Q: How can a nanobody cover a surface that mixes aromatic and aliphatic side chains with charged ones, when burying a charge means stripping away its water? The site belongs to a class I SAM-dependent methyltransferase from Nonomuraea, possibly one domain of it.

The target sequence is: LALHYVDDLDAVLAACRHCLSPGGRLLITVVHPVITSHEAHQSTEQARTDWVVDDYFHPGTRQRDWLGNTVTWHHRTIEDYVTALARAQFAITALRECPPRPDRFNGDMAALARRQRVPLFLLLAGSRA

The starting nanobody is: QVQLQESGGGSVQAGGSLRLSCVASGSIDDIMRMDWYRQAPGKQRELVAGIDILGSTVYGDFVKGRFTISRDNAKNTVYLQMDSLKPEDTAVYYCAAGPLEFDGRFTDYWGHGTQVTVSS

Predicted structure:
Amino acid sequence: LALHYVDDLDAVLAACRHCLSPGGRLLITVVHPVITSHEAHQSTEQARTDWVVDDYFHPGTRQRDWLGNTVTWHHRTIEDYVTALARAQFAITALRECPPRPDRFNGDMAALARRQRVPLFLLLAGSRA
Amino acid sequence: QVQLQESGGGSVQAGGSLRLSCVASGSIDDIMRMDWYRQAPGKQRELVAGIDILGSTVYGDFVKGRFTISRDNAKNTVYLQMDSLKPEDTAVYYCAAGPLEFDGRFTDYWGHGTQVTVSS
Repeated sequence: LALHYVDDLDAVLAACRHCLSPGGRLLITVVHPVITSHEAHQSTEQARTDWVVDDYFHPGTRQRDWLGNTVTWHHRTIEDYVTALARAQFAITALRECPPRPDRFNGDMAALARRQRVPLFLLLAGSRA
Repeated sequence: QVQLQESGGGSVQAGGSLRLSCVASGSIDDIMRMDWYRQAPGKQRELVAGIDILGSTVYGDFVKGRFTISRDNAKNTVYLQMDSLKPEDTAVYYCAAGPLEFDGRFTDYWGHGTQVTVSS
């Protein structure tokens, strides 16, 4: 479930709750707020050496250039996601920031090292109360 | 819908180079990652290289620095530069697209494939 595209998060979570029995489980993933916070309109020609986190507490749309098009994401803080789940009457059962799995890199230690520098994904699990 | 069209395949002697291109068209807002896969006769498709909206790249083990995936900053095109080609690289190469990889690599769209043949 790719909630970083969603403008009306509360409406989506309410629909999920409606479709679940009490005790039903919801698992969501988003691009991590560390990644979505800074707006980038242009790809660089050079490999990045760092990741800039900016405007973290200003929720709203963010735009990125991809394949000659602008892709729009909705930035939310971790607290925003947790609070939205609580408002939709889900009890949070897990929160993961999903470090890279070394076995996915087939011994490419440079690629693994680059992926270990910042979190890319946020996973939240909840149960319907 | 997204359409993916490969080009650049052909025949080459071992040690040679080829550059594959994949042009994406249609609803490309729906894709966050572009990959190259290959399939030799009697074998399963295997990931060759991928690039995503965040600038991350991945390569199959067999690549060992010989291939480079890249994109044109202003176009709907992804490239695979293949150097130091070996006969075992002979396969149909497919462009593929899908969402960001999280706990699995899912492919929503496939191209038709382009043949690469490497002679000894």

A: In general, nonpolar groups need a close fit and buried charges need partners. Every structure and outcome here is a computed prediction about the interface, with nothing measured. Numbering runs sequentially along each chain, without an antibody scheme, and all swaps are in the binder.

Q: What does p.Ile53Arg do in CDR2?

A: The mutant ranks worse than the start. Ile53 rests against the target's Trp66, Val71 and Trp73, a patch that probably disfavors charge, though the mutant cannot be placed reliably.

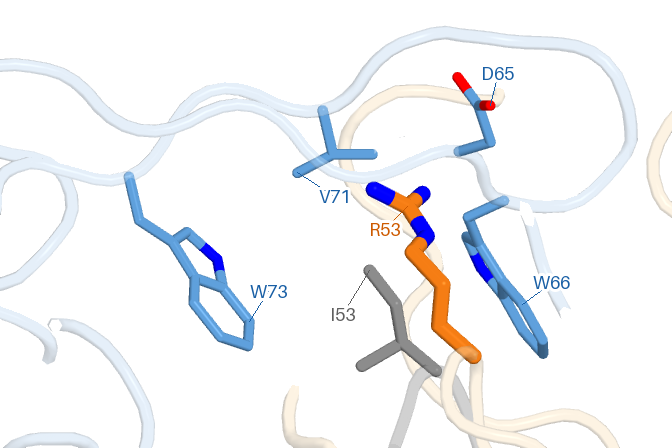
p.Ile53Arg is overlaid on the earlier pose near target Trp66 and Trp73, with the old side chain gray, the new orange and target residues blue. Here and below, any dashes link polar atoms that lie close in one sampled model; some don't hold up in repeat predictions, and the text doesn't count them.

Q: And next door, p.Leu54Lys?

A: It comes out behind in the prediction. Leu54 contacts target Ile35 and Trp73. Lysine's placement is uncertain, but its charge plausibly suits those neighbors poorly. The start remains the current lead.

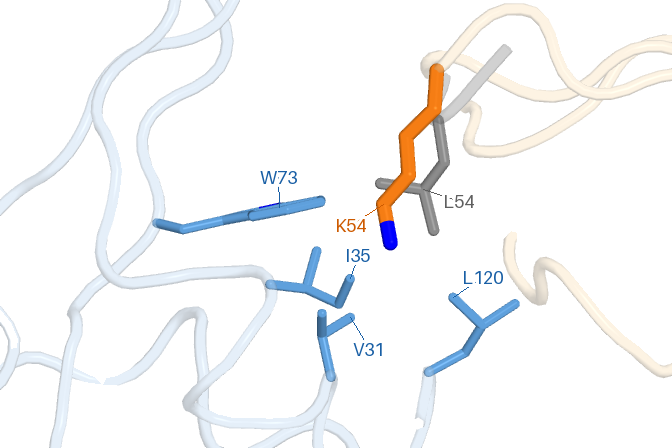
p.Leu54Lys is overlaid on the earlier pose beside target Ile35 and Trp73.

Q: What about p.Asp52Gly in CDR2 with p.Gly104Leu in CDR3?

A: The modelled interface deteriorates, so neither stays. The original residues only graze target Trp66 and Arg104, respectively. Without a dependable pose, the contacts offer no explanation.

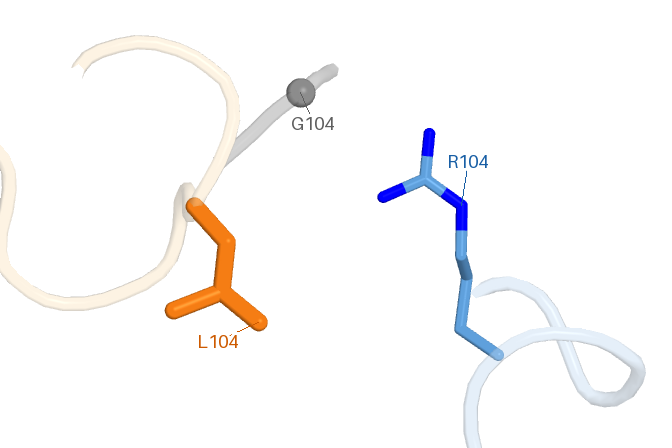
p.Gly104Leu is overlaid on the earlier pose near target Arg104.

Q: How does p.Met32Leu in CDR1 fare with p.Ser56Glu in CDR2?

A: The pair ranks better and becomes the current lead. Ser56 has no steady partner, whereas Glu56 forms salt bridges with target Arg48 and Arg114 and lies against Arg115. Leu32 trades methionine's contact with target Tyr5 for light touches there and on Trp66, Val71 and Trp73. The binder's framework Asn73 also gains hydrogen bonds to the target backbone. Charge pairing may help, but neither swap is isolated.

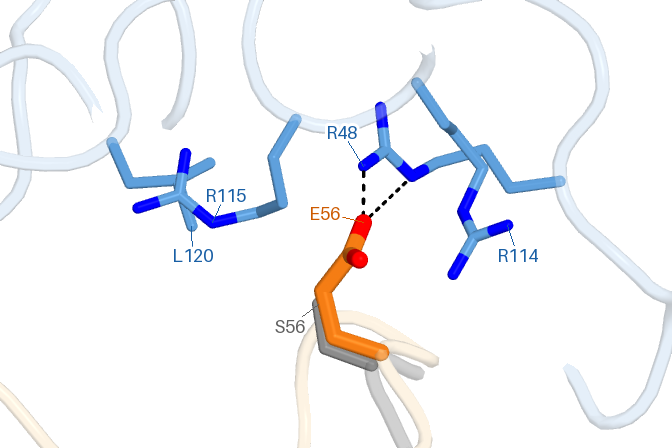
p.Ser56Glu is shown with target Arg48, Arg114 and Arg115.

Q: What happens with p.Phe102Tyr in CDR3?

A: It is predicted to be tolerated, without gain, and is not kept. Phenylalanine contacts target Thr29, Cys98, Phe121 and Leu123, while tyrosine retains only Phe121. A backbone hydrogen bond from binder Asp103 to target Arg104 may compensate.

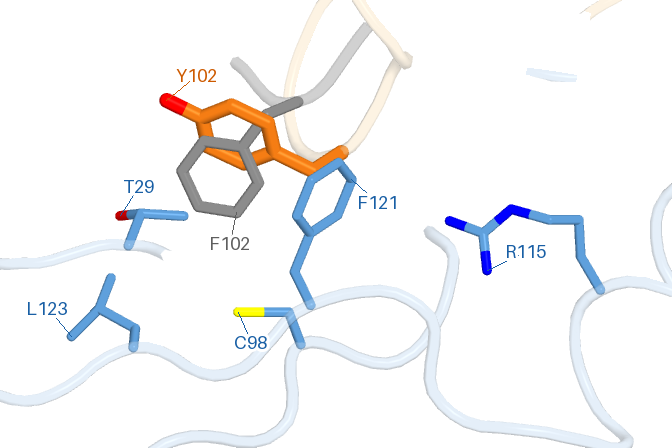
p.Phe102Tyr is shown with target Cys98, Phe121 and Leu123.

Q: And p.Leu54Ala in CDR2?

A: This is predicted to weaken binding greatly and is dropped. No trustworthy pose emerges, but alanine is probably too short to replace leucine against target Ile35 and Trp73.

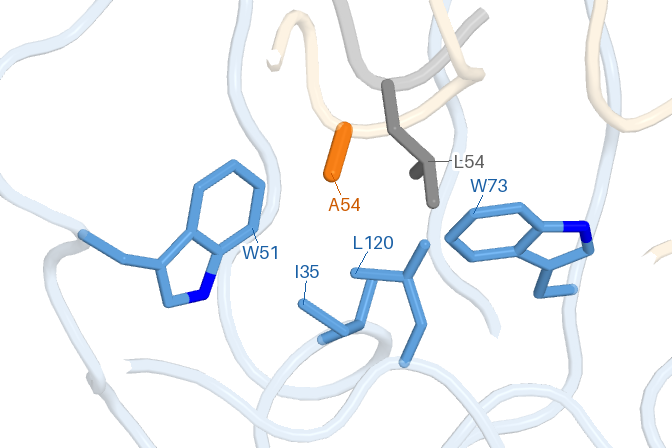
p.Leu54Ala appears beside target Ile35 and Trp73.

Q: What does p.Met34Ile do in CDR1?

A: The modelled interface improves, and Ile34 is carried forward. Both residues contact target Trp66 and Leu67, so the partners alone don't explain it. The stiffer, branched isoleucine may lose less freedom on settling there.

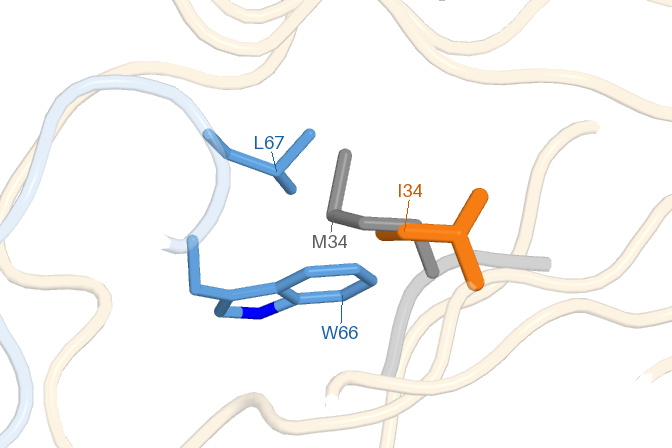
p.Met34Ile appears beside target Trp66 and Leu67.

Q: And its neighbor, p.Arg33Ala?

A: The ranking holds level, so Arg33 stays. Arginine only brushes target Trp66 and alanine has no steady partner, suggesting this side chain contributes little.

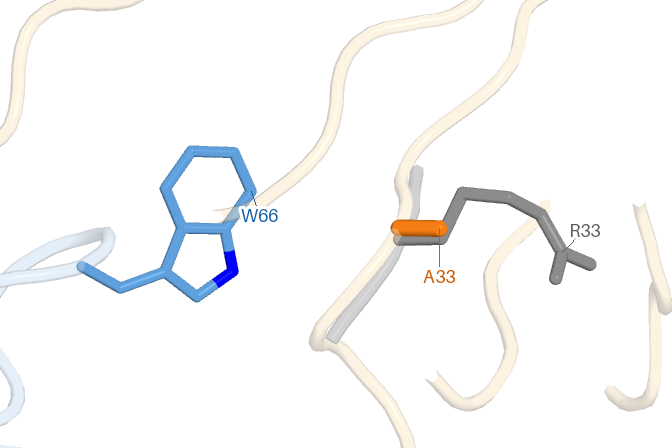
p.Arg33Ala is shown near target Trp66.

Q: How about p.Val58Leu in CDR2?

A: It comes out ahead in the prediction and joins the current lead. Leucine keeps valine's contact with target Phe105 and adds Asp108, so longer reach probably helps. Binder Leu32 also settles against target Val71.

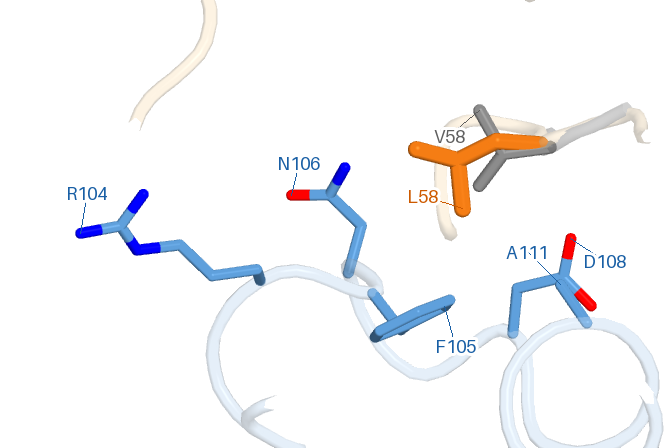
p.Val58Leu is shown with target Phe105 and Asp108.

Q: What follows from p.Gly104Arg in CDR3?

A: The mutant ranks about the same and is set aside. Glycine skims the target's own Arg104, and the new arginine finds no stable partner. Nearby loop contacts shift without net benefit.

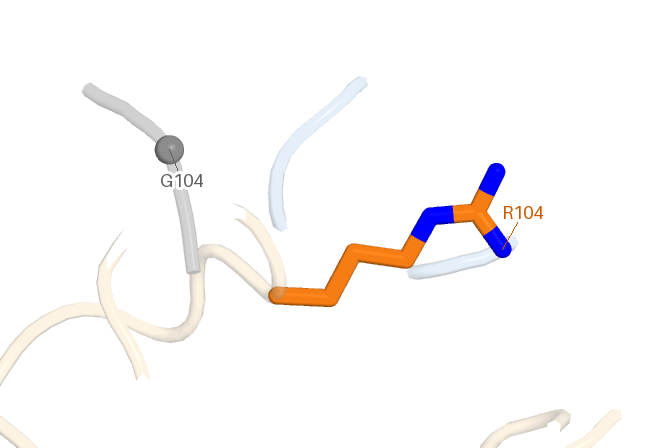
p.Gly104Arg is shown with the old binder overlaid on the new pose.

Q: What about p.Leu54Ile in CDR2 with p.Leu100Asp in CDR3?

A: Together they are predicted to be severely damaging, and both leucines stay. Each position loses target Trp73, although Ile54 keeps Ile35 and Trp51 and adds Leu120, and Asp100 keeps Phe121. Binder Asn73 also loses contacts. Uncovering the tryptophan ring is a plausible cause, but altered branching and added charge cannot be separated.

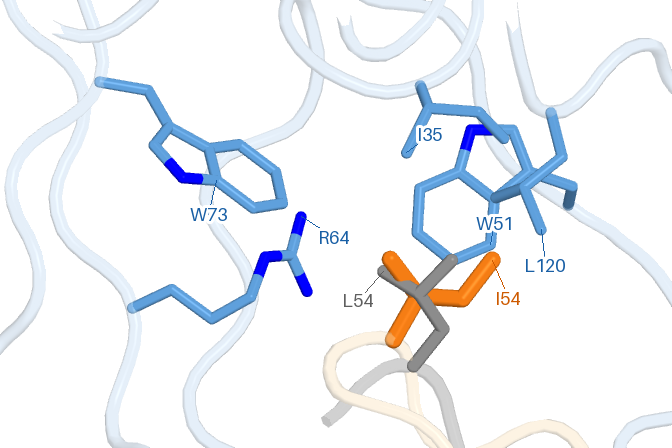
p.Leu54Ile appears among target Ile35, Trp51, Trp73 and Leu120.

Q: And p.Tyr59Asn in CDR2?

A: The prediction is essentially unchanged, as is the current lead. Both residues make a backbone hydrogen bond to target Asp108. Asparagine adds another hydrogen bond there, which may merely replace one to water.

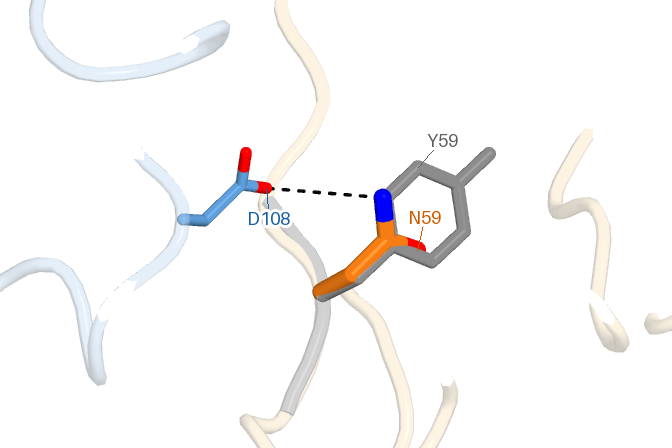
p.Tyr59Asn appears beside target Asp108.

Q: What does p.Glu101Thr do in CDR3?

A: It ranks about level and is not adopted. Glutamate lightly touches target Arg104, Leu120 and Phe121, and threonine just Phe121, so there seems little to lose.

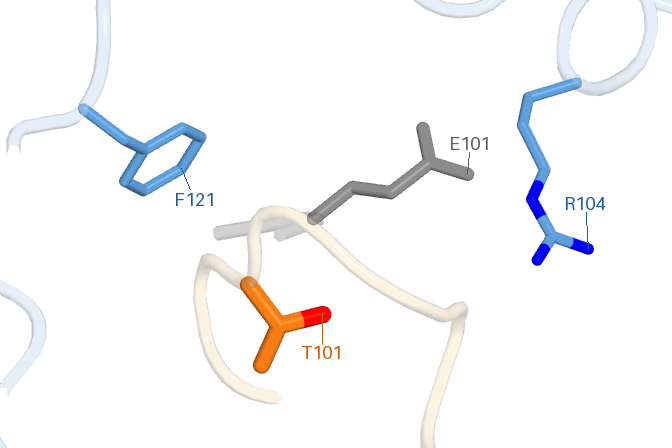
p.Glu101Thr is shown with target Arg104 and Phe121.

Q: How do p.Ile53Tyr and p.Leu58Phe fare together in CDR2?

A: The modelled interface deteriorates sharply, and both are dropped. Tyr53 keeps isoleucine's target partners, Arg64, Trp66, Val71 and Trp73. Phe58 holds target Phe105 but loses Asp108, and binder Ile34 loses target Trp66. The rings may be too bulky.

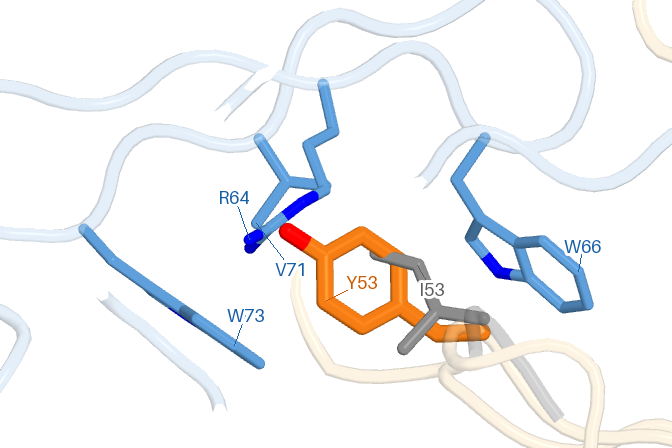
p.Ile53Tyr, from the double mutant, appears with target Arg64, Trp66, Val71 and Trp73.

Q: And p.Ile53Tyr alone?

A: It ranks worse than the current lead, so Ile53 stays. Its partners are unchanged, hinting that shape matters here. The pair's larger loss suggests Phe58 does additional harm, at least alongside Tyr53.

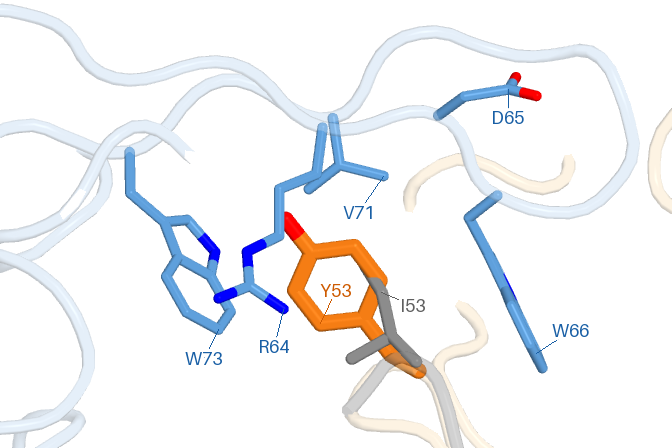
p.Ile53Tyr alone appears with target Arg64, Trp66, Val71 and Trp73.

Q: What about p.Ile31His in CDR1 with p.Phe102Tyr in CDR3?

A: The combination is predicted to strengthen binding, and both are kept. His31 preserves the backbone hydrogen bond to target Trp66. Tyr102 retains target Cys98 and Phe121 but loses Thr29 and Leu123. Elsewhere, binder Leu32 gains target Trp66, and binder Leu54 gains target Leu120. Tyr102 alone is neutral in an earlier lead, so His31 or a joint adjustment may be responsible.

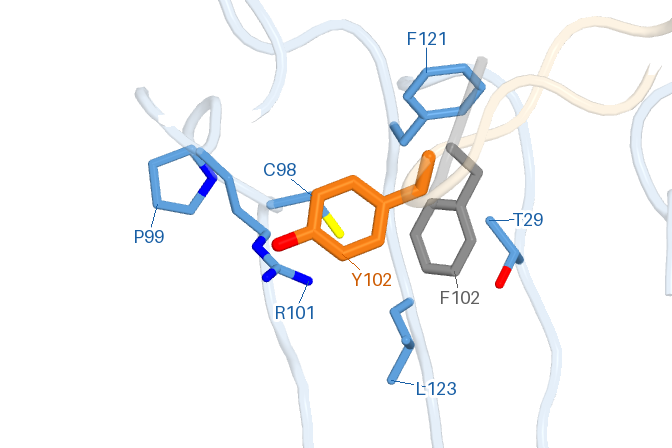
p.Phe102Tyr is shown with target Thr29, Cys98, Phe121 and Leu123.

Q: And p.Arg33Lys in CDR1 with p.Leu100Met in CDR3?

A: They are predicted to be tolerated but bring no advantage, so neither is retained. Lysine grazes target Trp66 as arginine does. Met100 keeps target Phe121 and exchanges Trp73 for Leu120, perhaps an even nonpolar trade.

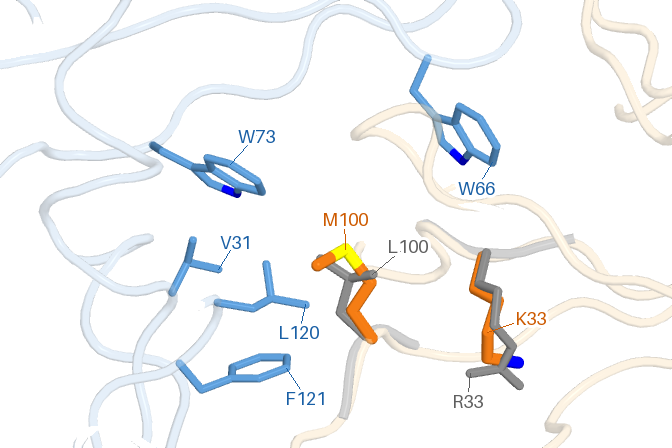
p.Leu100Met and p.Arg33Lys appear with target Trp66, Trp73, Leu120 and Phe121.

Q: Which design ranks best overall?

A: The one carrying p.Ile31His, p.Met32Leu, p.Met34Ile, p.Ser56Glu, p.Val58Leu and p.Phe102Tyr. It ranks far better than the start, with moderate confidence in its predicted interface.

Its sequence is: QVQLQESGGGSVQAGGSLRLSCVASGSIDDHLRIDWYRQAPGKQRELVAGIDILGETLYGDFVKGRFTISRDNAKNTVYLQMDSLKPEDTAVYYCAAGPLEYDGRFTDYWGHGTQVTVSS

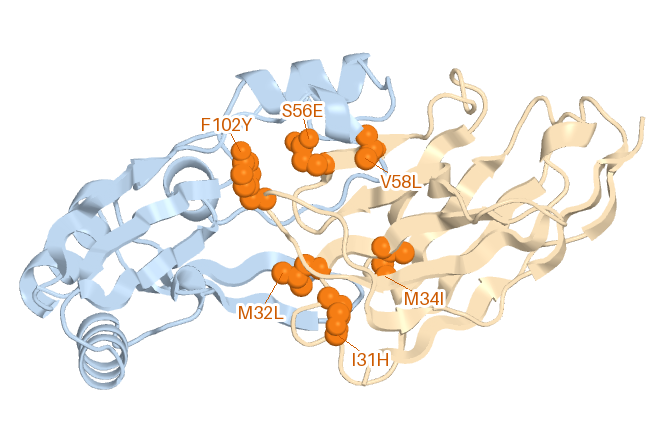
The whole complex shows the target in pale blue and the binder in pale orange, with side chains that differ from the start as orange spheres.

Q: What does this target want from a binder?

A: The predictions favor well-fitted aliphatic side chains around the target's Trp66, Leu67, Val71 and Trp73, supplied by binder Leu32, Ile34, Ile53 and Leu54. They also favor Leu58 against target Phe105 and Asp108. Near target Phe121, they accept leucine or methionine at binder position 100 and phenylalanine or tyrosine at 102.

Polar contacts complete the modelled interface. Binder His31 and Tyr59 make backbone hydrogen bonds, framework Asn73 bonds to the target backbone, and Asp103 pairs with target Arg101 and Arg104. Binder Glu56 lies against target Arg115, though its earlier salt bridges are absent from the final model.

The predictions disfavor positive charge at binder positions 53 and 54, tyrosine at 53 and alanine at 54. Ile54, Phe58 and Asp100 are suspect, but appear only in paired swaps. Positions 33, 59 and 101 tolerate the changes tried, without predicted gain.